# Editing a nanobody against a MaoC-like domain-containing protein

The target is a MaoC-like domain-containing protein from Burkholderiales.

Target sequence: MQNETTLKAGATMSFRKTMTVAEQAFFTGISGNLAPLHVDAAAAREAGFTNMLSFEMAVLALASTCLNRIAGKAWRLGKLDLAFDAPVVVGSTIEAIATVTGVAATALTFDVRCVIDTEDGGRQVIGGTAAMLPLVG

Starting nanobody (numbered sequentially along the chain): QVQLVQSGGGLVQAGGSLRLSCAASVRIDKILFMGWYRQAPGKQRELVADIFKRKSIRYADSGKGRFTISRDNAKNTVYLQMNRLKPEDTAVYYCHAHRHGEDTEAAWGQGTQVTVSS

Structure prediction before any mutation:
């Protein structure tokens, strides 16, 4: 293993991904969620969006990549406390960022956000905190 | 390797103001976000404020309305103006920068002590 993330307060990881119709279709299949705003572009356009809305939970899943890459194999996700600040349309490129805020034997704590690019620089679409718990305990 | 050099800080009476500065060794348009965390003794490091890309600003609730983050691209510098300081704001303040696409490495400044006396 050549990836040497030092697990301490301030450790930061980002992960960037474009969420296309392919990702939308996979998450539709995973979740069984067929709400028209997520699966019917015509319905989404009637509601005023340029495309179907990405699933909030699929966008959030990108942050889990950051969390696991920082924490390593001895930890599992235990808690999320966050808000979905804005809708995201299919086709958007999202960057998830996690920063370690605390390291203890019983928990790792993180600041978490997901952002998209805008013409004004960027917009946060998810923000909050996460905690990871030890696998063995 | 981004280097961050902090200045400002010190001792101030409650209700006073301080301005922290953080200069980057690279052009700040190559930085995804830049801002400030703080850490009081025995506590976790916490976000204070940052600027995402050029204009998107985030403030922690603890300083919202009292603290202002800004940037000067010509000087590769980010500033934190802290007004109406309270004893609870006493901490070491760390400048923080993260470059786009990096897996693990965030740059941190050396830390600046801010002490607010009653």

All structures and binding effects here are computed predictions, not experimental measurements.

## Trial 1: p.Phe33Leu

With p.Phe33Leu in place, the binder is predicted to bind about as well as its parent, the starting design. In CDR1, Phe33 rests against target Ile97, whereas the smaller leucine only grazes Ile97 and Arg113. Binder Phe52 gains contact with target Glu95 and Ile97, but the framework loses hydrogen bonds to target Gly10 and Thr101. These shifts may cancel, and the edit is not kept.

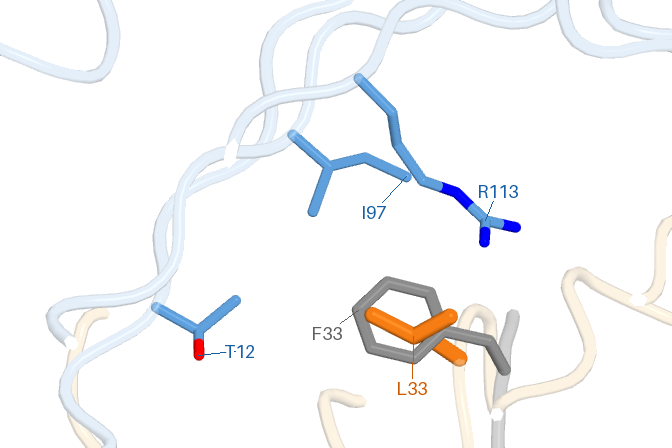
The p.Phe33Leu edit near target Thr12, Ile97 and Arg113, with the old side chain gray, the new one orange and target residues blue. In every panel, a dashed line is a polar contact in that particular model; the text follows the consensus of the predictions, so the two can differ.

## Trial 2: p.Asp103Glu

With p.Asp103Glu present, the binder's modelled hold on the target stays about the same. Both acids at this CDR3 position merely brush target Thr12 and Met13, so the extra methylene finds no new partner. The parent stays.

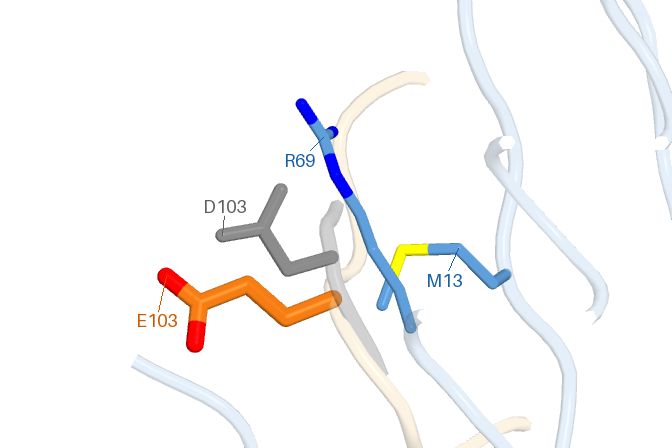
The p.Asp103Glu edit with target Met13 and Arg69.

## Trial 3: p.Asp50Asn

The predicted interaction between the target and the p.Asp50Asn variant suffers. Asp50 in CDR2 forms a salt bridge with target Arg113, and the variant cannot be placed reliably on the target. Asparagine is similar in size but neutral, which suggests that the negative charge matters. Asp50 is retained.

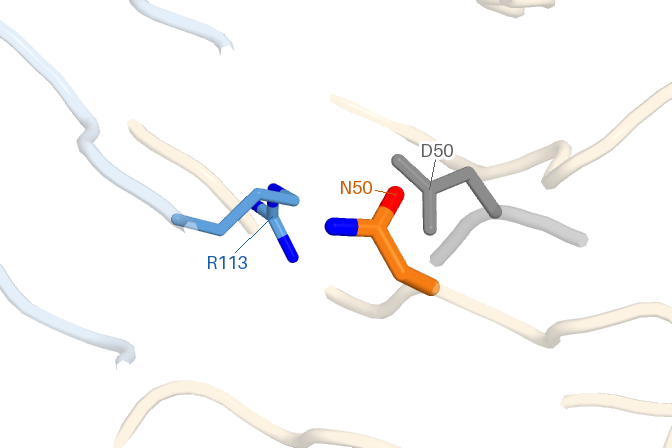
The p.Asp50Asn edit with target Arg113.

## Trial 4: p.Thr104Asn

Trying p.Thr104Asn leaves binding about steady, per the model. Thr104 in CDR3 leans on target Met13, while the more polar asparagine only skims Thr12 and Met13. The threonine's contact seems to contribute little, and the edit is dropped.

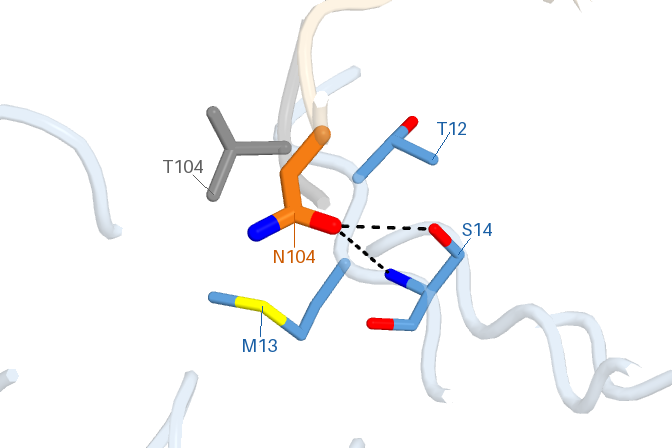
The p.Thr104Asn edit with target Thr12, Met13 and Ser14, the old binder overlaid on the new pose.

## Trial 5: p.His100Tyr

The short version for p.His100Tyr: likely no change in computed binding. His100 in CDR3 hydrogen-bonds to target Glu95, whereas tyrosine finds no lasting partner. Either that bond is worth little or a new contact between binder His96 and target Thr99 compensates. The parent is unchanged.

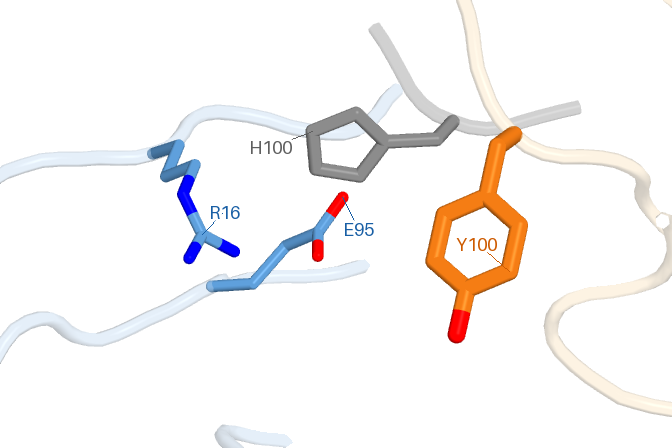
The p.His100Tyr edit with target Arg16 and Glu95.

## Trial 6: p.Glu102Tyr

With p.Glu102Tyr in place, the binder is expected to bind much as before. Glu102 in CDR3 sits at the fringe of target Met13 and Ser14, and tyrosine makes no stable contact. An aromatic ring offers little without a surface to lie against, and the edit is set aside.

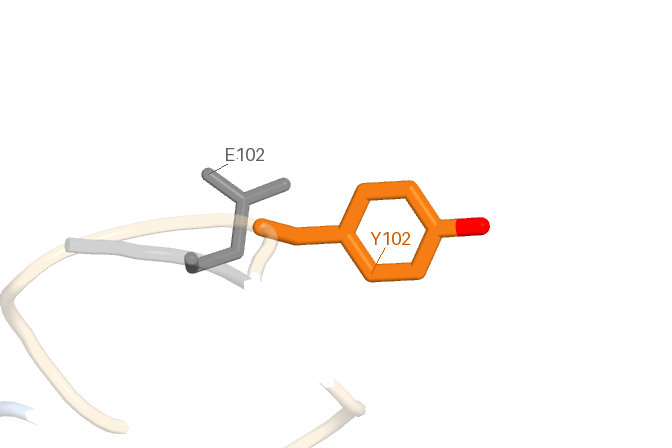
The p.Glu102Tyr edit, with no target residue near enough to draw.

## Trial 7: p.Phe52Leu, p.Ser56Ile and p.Thr104Ile

Provided p.Phe52Leu, p.Ser56Ile and p.Thr104Ile are all present, the binder's hold is predicted to tighten. In CDR2, Phe52 lies against target Val115 and Gly122, while leucine contacts Ile97, Arg113 and Val115. Ile56 gives up the serine's hydrogen bond to the target Gly122 backbone and packs against Val115, Gly122 and Arg123.

In CDR3, Ile104 trades target Met13 for Ala11 and the helix residue Ile70, and pairs its backbone with target Thr12. Binder Lys53 also gains a salt bridge to target Glu95, although some framework hydrogen bonds disappear. Branched aliphatic side chains plausibly suit these nonpolar patches, but no single edit can be credited. This variant becomes the parent.

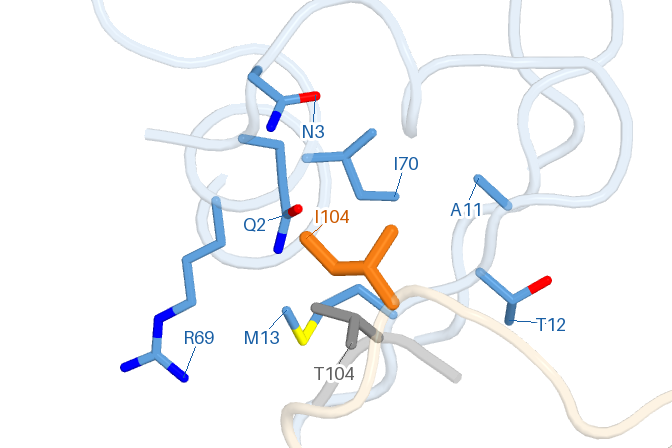
The p.Thr104Ile edit with target residues including Ala11, Thr12, Met13 and Ile70.

## Trial 8: p.Leu52Pro, p.His100Tyr and p.Gly101Arg

Under p.Leu52Pro, p.His100Tyr and p.Gly101Arg, the modelled interaction suffers badly, and no dependable pose emerges. In the parent, Leu52 covers target Ile97, Arg113 and Val115, His100 bonds to target Glu95, and Gly101 in CDR3 pairs its backbone with target Ser14. Proline could distort CDR2, and arginine could crowd the glycine's close approach. Tyr100 was tolerated alone on the earlier parent, which casts suspicion on the other edits. None is kept.

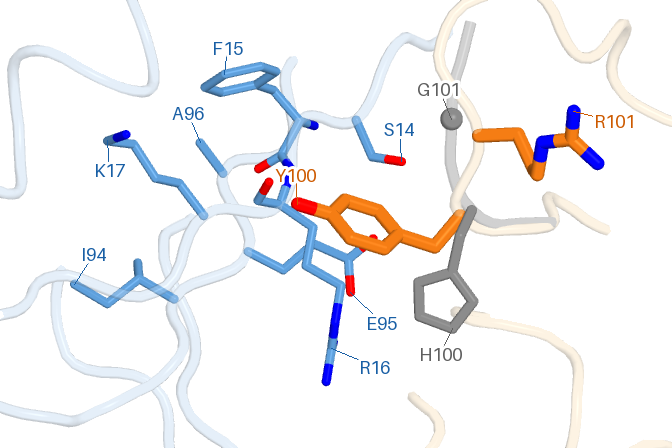
The p.His100Tyr and p.Gly101Arg edits near target Ser14, Arg16 and Glu95, overlaid on the parent's pose.

## Trial 9: p.Arg58Glu, p.Arg99Glu and p.Ile104Val

Trying p.Arg58Glu, p.Arg99Glu and p.Ile104Val makes binding drop sharply, per the model, and leaves the pose uncertain. Arg58 in CDR2 forms a salt bridge with target Asp111 and lies against Arg113, so glutamate would put like charges together at Asp111. In CDR3, Arg99 hardly reaches target Ser14, and a valine at 104 has less reach toward target Ala11 and Ile70. The reversal at 58 is a plausible cause, though it is not isolated. The parent stays.

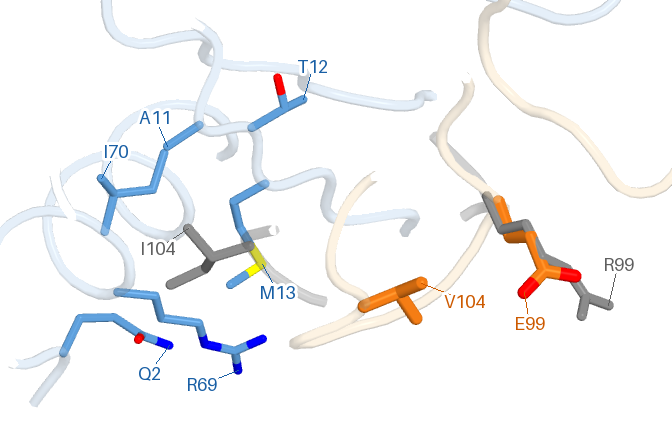
The p.Ile104Val and p.Arg99Glu edits with target Ala11, Thr12, Met13 and Ile70, overlaid on the parent's pose.

## Trial 10: p.Leu52Ser, p.Lys55Thr and p.Arg58His

The short version for p.Leu52Ser, p.Lys55Thr and p.Arg58His: likely much worse binding, with no reliable predicted pose. Serine lacks the leucine's nonpolar bulk for target Ile97 and Val115. Histidine, shorter and mostly neutral, is a poor substitute for arginine opposite target Asp111. Lys55 only brushes target Asp120, so it may matter least. These CDR2 edits are all discarded.

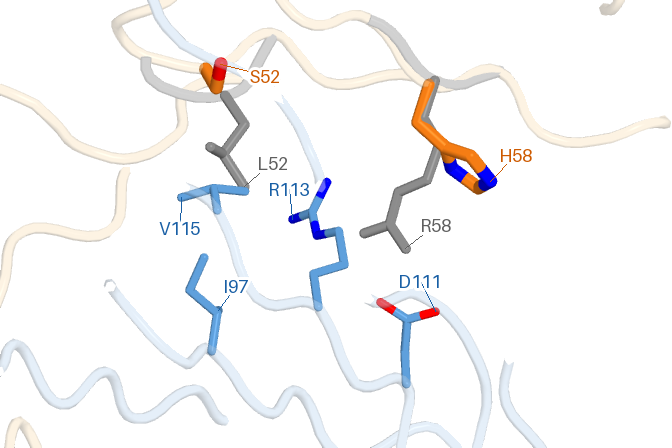
The p.Leu52Ser and p.Arg58His edits with target Ile97, Asp111, Arg113 and Val115, overlaid on the parent's pose.

## Trial 11: p.His98Phe

With p.His98Phe in place, predicted binding is about the same. His98 in CDR3 rests on target Thr12 and hydrogen-bonds to Ser14. Phenylalanine covers Thr12 and Met13 but cannot make that bond, and binder Gly101 loses its own bonds to Ser14. Added packing may offset the polar losses. His98 stays.

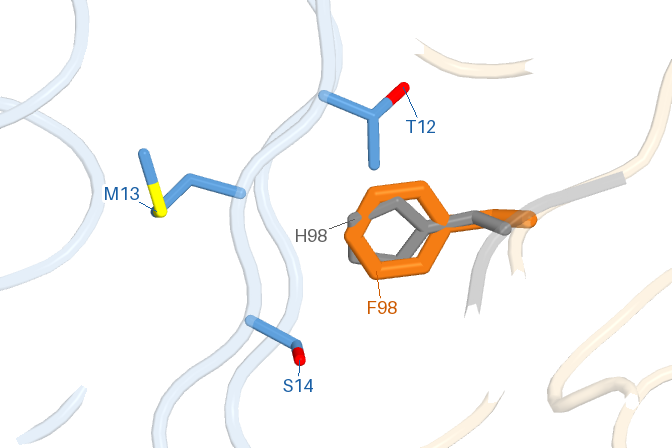
The p.His98Phe edit with target Thr12, Met13 and Ser14.

## Trial 12: p.Lys53Leu, p.Arg58Asp and p.Glu105Thr

With p.Lys53Leu, p.Arg58Asp and p.Glu105Thr present, the binder's hold is expected to loosen greatly, and its placement becomes unreliable. Lys53 in CDR2 forms salt bridges with target Glu95 and Asp117, which leucine cannot do. Asp58 would set an acid opposite target Asp111, while Glu105 in CDR3 only skims target Thr6 and Lys8. Lost charge pairing probably explains the result, though the edits cannot be separated. The parent stands.

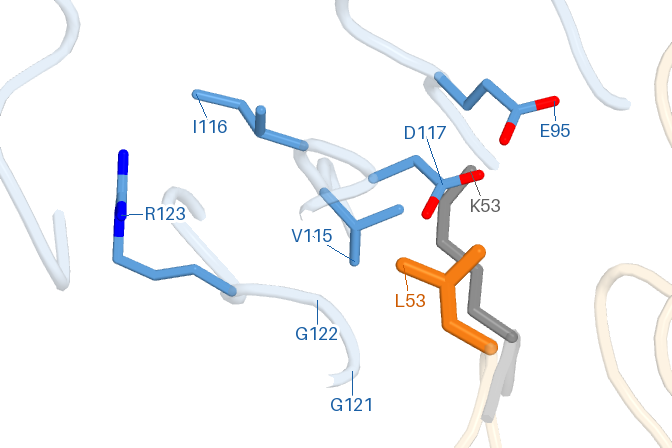
The p.Lys53Leu edit with target residues including Glu95, Val115 and Asp117.

## Trial 13: p.Phe33Trp

The computed interaction between the target and the p.Phe33Trp variant suffers. Phe33 in this parent contacts target Thr12, and tryptophan lies against both Thr12 and Ile97. However, binder Gly101 and Ile104 lose their backbone pairing with target Ser14 and Thr12, respectively. The larger ring may nudge CDR3 off that strand, and the edit is rejected.

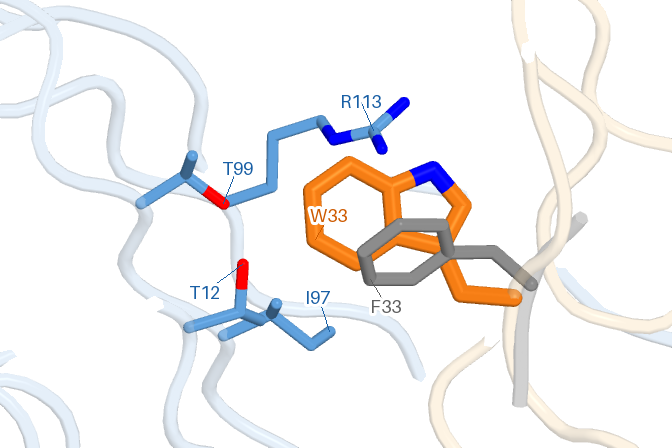
The p.Phe33Trp edit with target Thr12, Ile97, Thr99 and Arg113.

## Trial 14: p.Asp50Trp, p.Arg54Asn and p.Gly101Trp

Trying p.Asp50Trp, p.Arg54Asn and p.Gly101Trp makes binding fall steeply, per the model, with no trustworthy pose. Trp50 removes the charge that pairs with target Arg113, an unfavorable loss in trial 3. Asn54 shortens a CDR2 side chain that rests on target Gly121, and Trp101 adds bulk where glycine approaches target Ser14. Any of these could contribute, and none is carried forward.

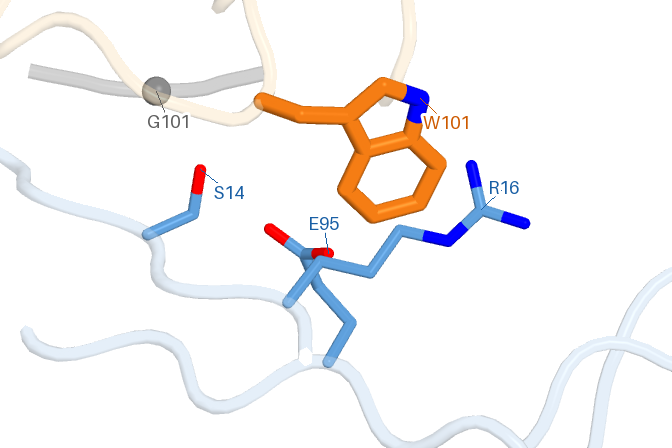
The p.Gly101Trp edit with target Ser14, Arg16 and Glu95.

## Trial 15: p.His100Arg

The short version for p.His100Arg: likely better binding in the model. The histidine's hydrogen bond to target Glu95 becomes a salt bridge, which apparently outweighs the like charge of nearby target Arg16. Since tyrosine earlier brought no gain here, positive charge seems more useful than size alone. Elsewhere, binder His96 gains a bond to the target Gly10 backbone, and binder Ile104 loses its pairing with target Thr12. This variant is the new parent.

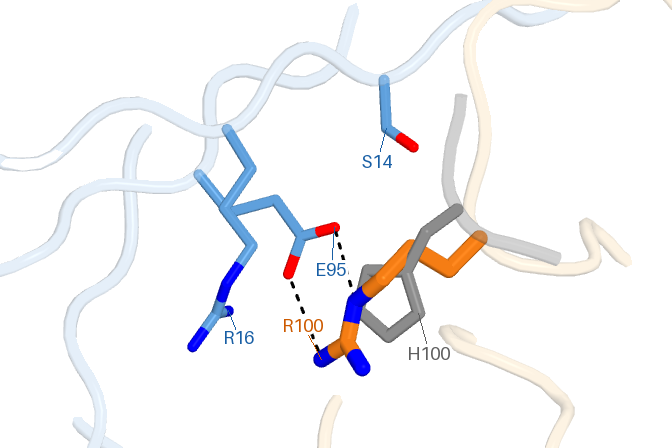
The p.His100Arg edit with target Ser14, Arg16 and Glu95.

## Trial 16: p.Asp29Ser, p.Glu102Asp and p.Ala106Gly

With p.Asp29Ser, p.Glu102Asp and p.Ala106Gly in place, the binder is predicted to bind better. Position 29 in CDR1 has no lasting contact before or after. In CDR3, Glu102 contacts target Met13 and Phe15 and forms a salt bridge with Arg69, while Ala106 touches target Lys8, Gly10 and Ala11. Neither replacement holds those contacts.

The framework makes new ones: binder Tyr37 with target Gly10, binder Arg45 with target Lys8, and binder Gln44 with the target Val103 backbone. The binder may settle differently, but the contacts do not clearly explain the gain. All three edits pass into the parent.

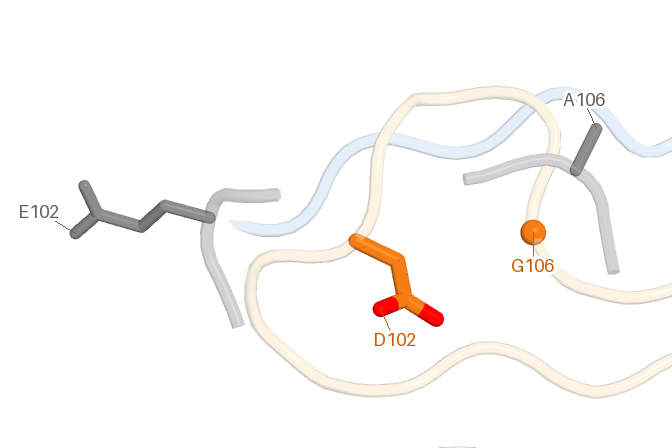
The p.Glu102Asp and p.Ala106Gly edits, the old binder overlaid on the new pose, with no target residue near enough to draw.

## Trial 17: p.Phe33Leu

Provided p.Phe33Leu is present, the binder's modelled hold tightens. Phe33 rests on target Thr12, whereas leucine only lightly touches Thr12, Ile97, Thr99 and Arg113. Binder His98 and Gly101 regain hydrogen bonds to target Ser14, so a smaller residue may let CDR3 seat against the strand, the converse of tryptophan's effect. The same edit was neutral in trial 1, so its value appears to depend on the surrounding sequence. It is kept.

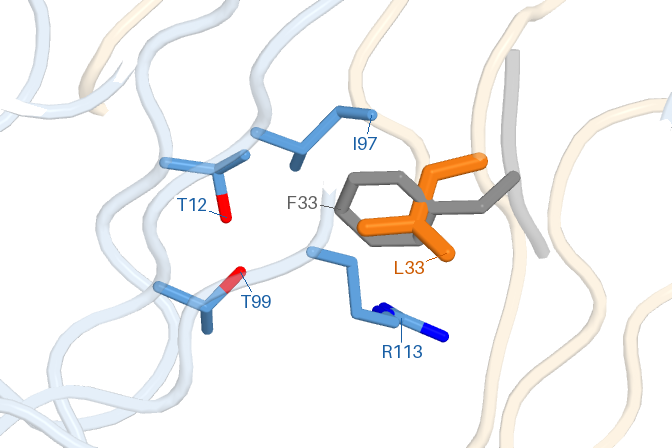
The p.Phe33Leu edit with target Thr12, Ile97, Thr99 and Arg113.

## The resulting design

The best design combines the edits from trials 7, 15, 16 and 17. It is predicted to bind far better than the start, with a confidently modelled interface.

Final sequence: QVQLVQSGGGLVQAGGSLRLSCAASVRISKILLMGWYRQAPGKQRELVADILKRKIIRYADSGKGRFTISRDNAKNTVYLQMNRLKPEDTAVYYCHAHRRGDDIEGAWGQGTQVTVSS

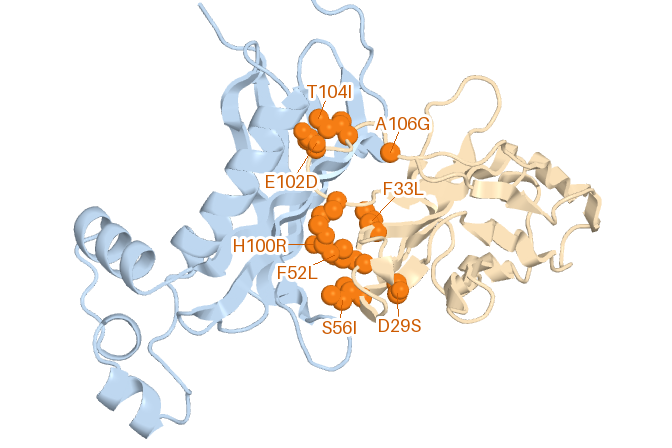
The final complex, with the target pale blue, the binder pale orange and side chains that differ from the start as orange spheres.

## What this target wants from a binder

The predictions favor matched charges around a nonpolar patch on the target's strands. Binder Asp50 pairs with target Arg113, and binder Arg100 with target Glu95, both supported by single edits. Binder Lys53 meets target Glu95 and Asp117, and binder Arg58 meets target Asp111, though these were changed only in groups.

Branched aliphatic residues are favored as a set: binder Leu52 and Ile56 over the target's Ile97 and Val115 patch, and binder Ile104 against target Ala11 and Ile70. CDR3 is best kept close to the target strand from Thr12 to Ser14, with backbone pairing from Gly101 and Ile104, apparently helped by a modest leucine at binder position 33.

The predictions argue against neutralizing binder Asp50 or enlarging position 33 to tryptophan. Less certainly, they disfavor removing the positive charges at binder positions 53 and 58, placing proline or serine at 52, or adding bulk at 101.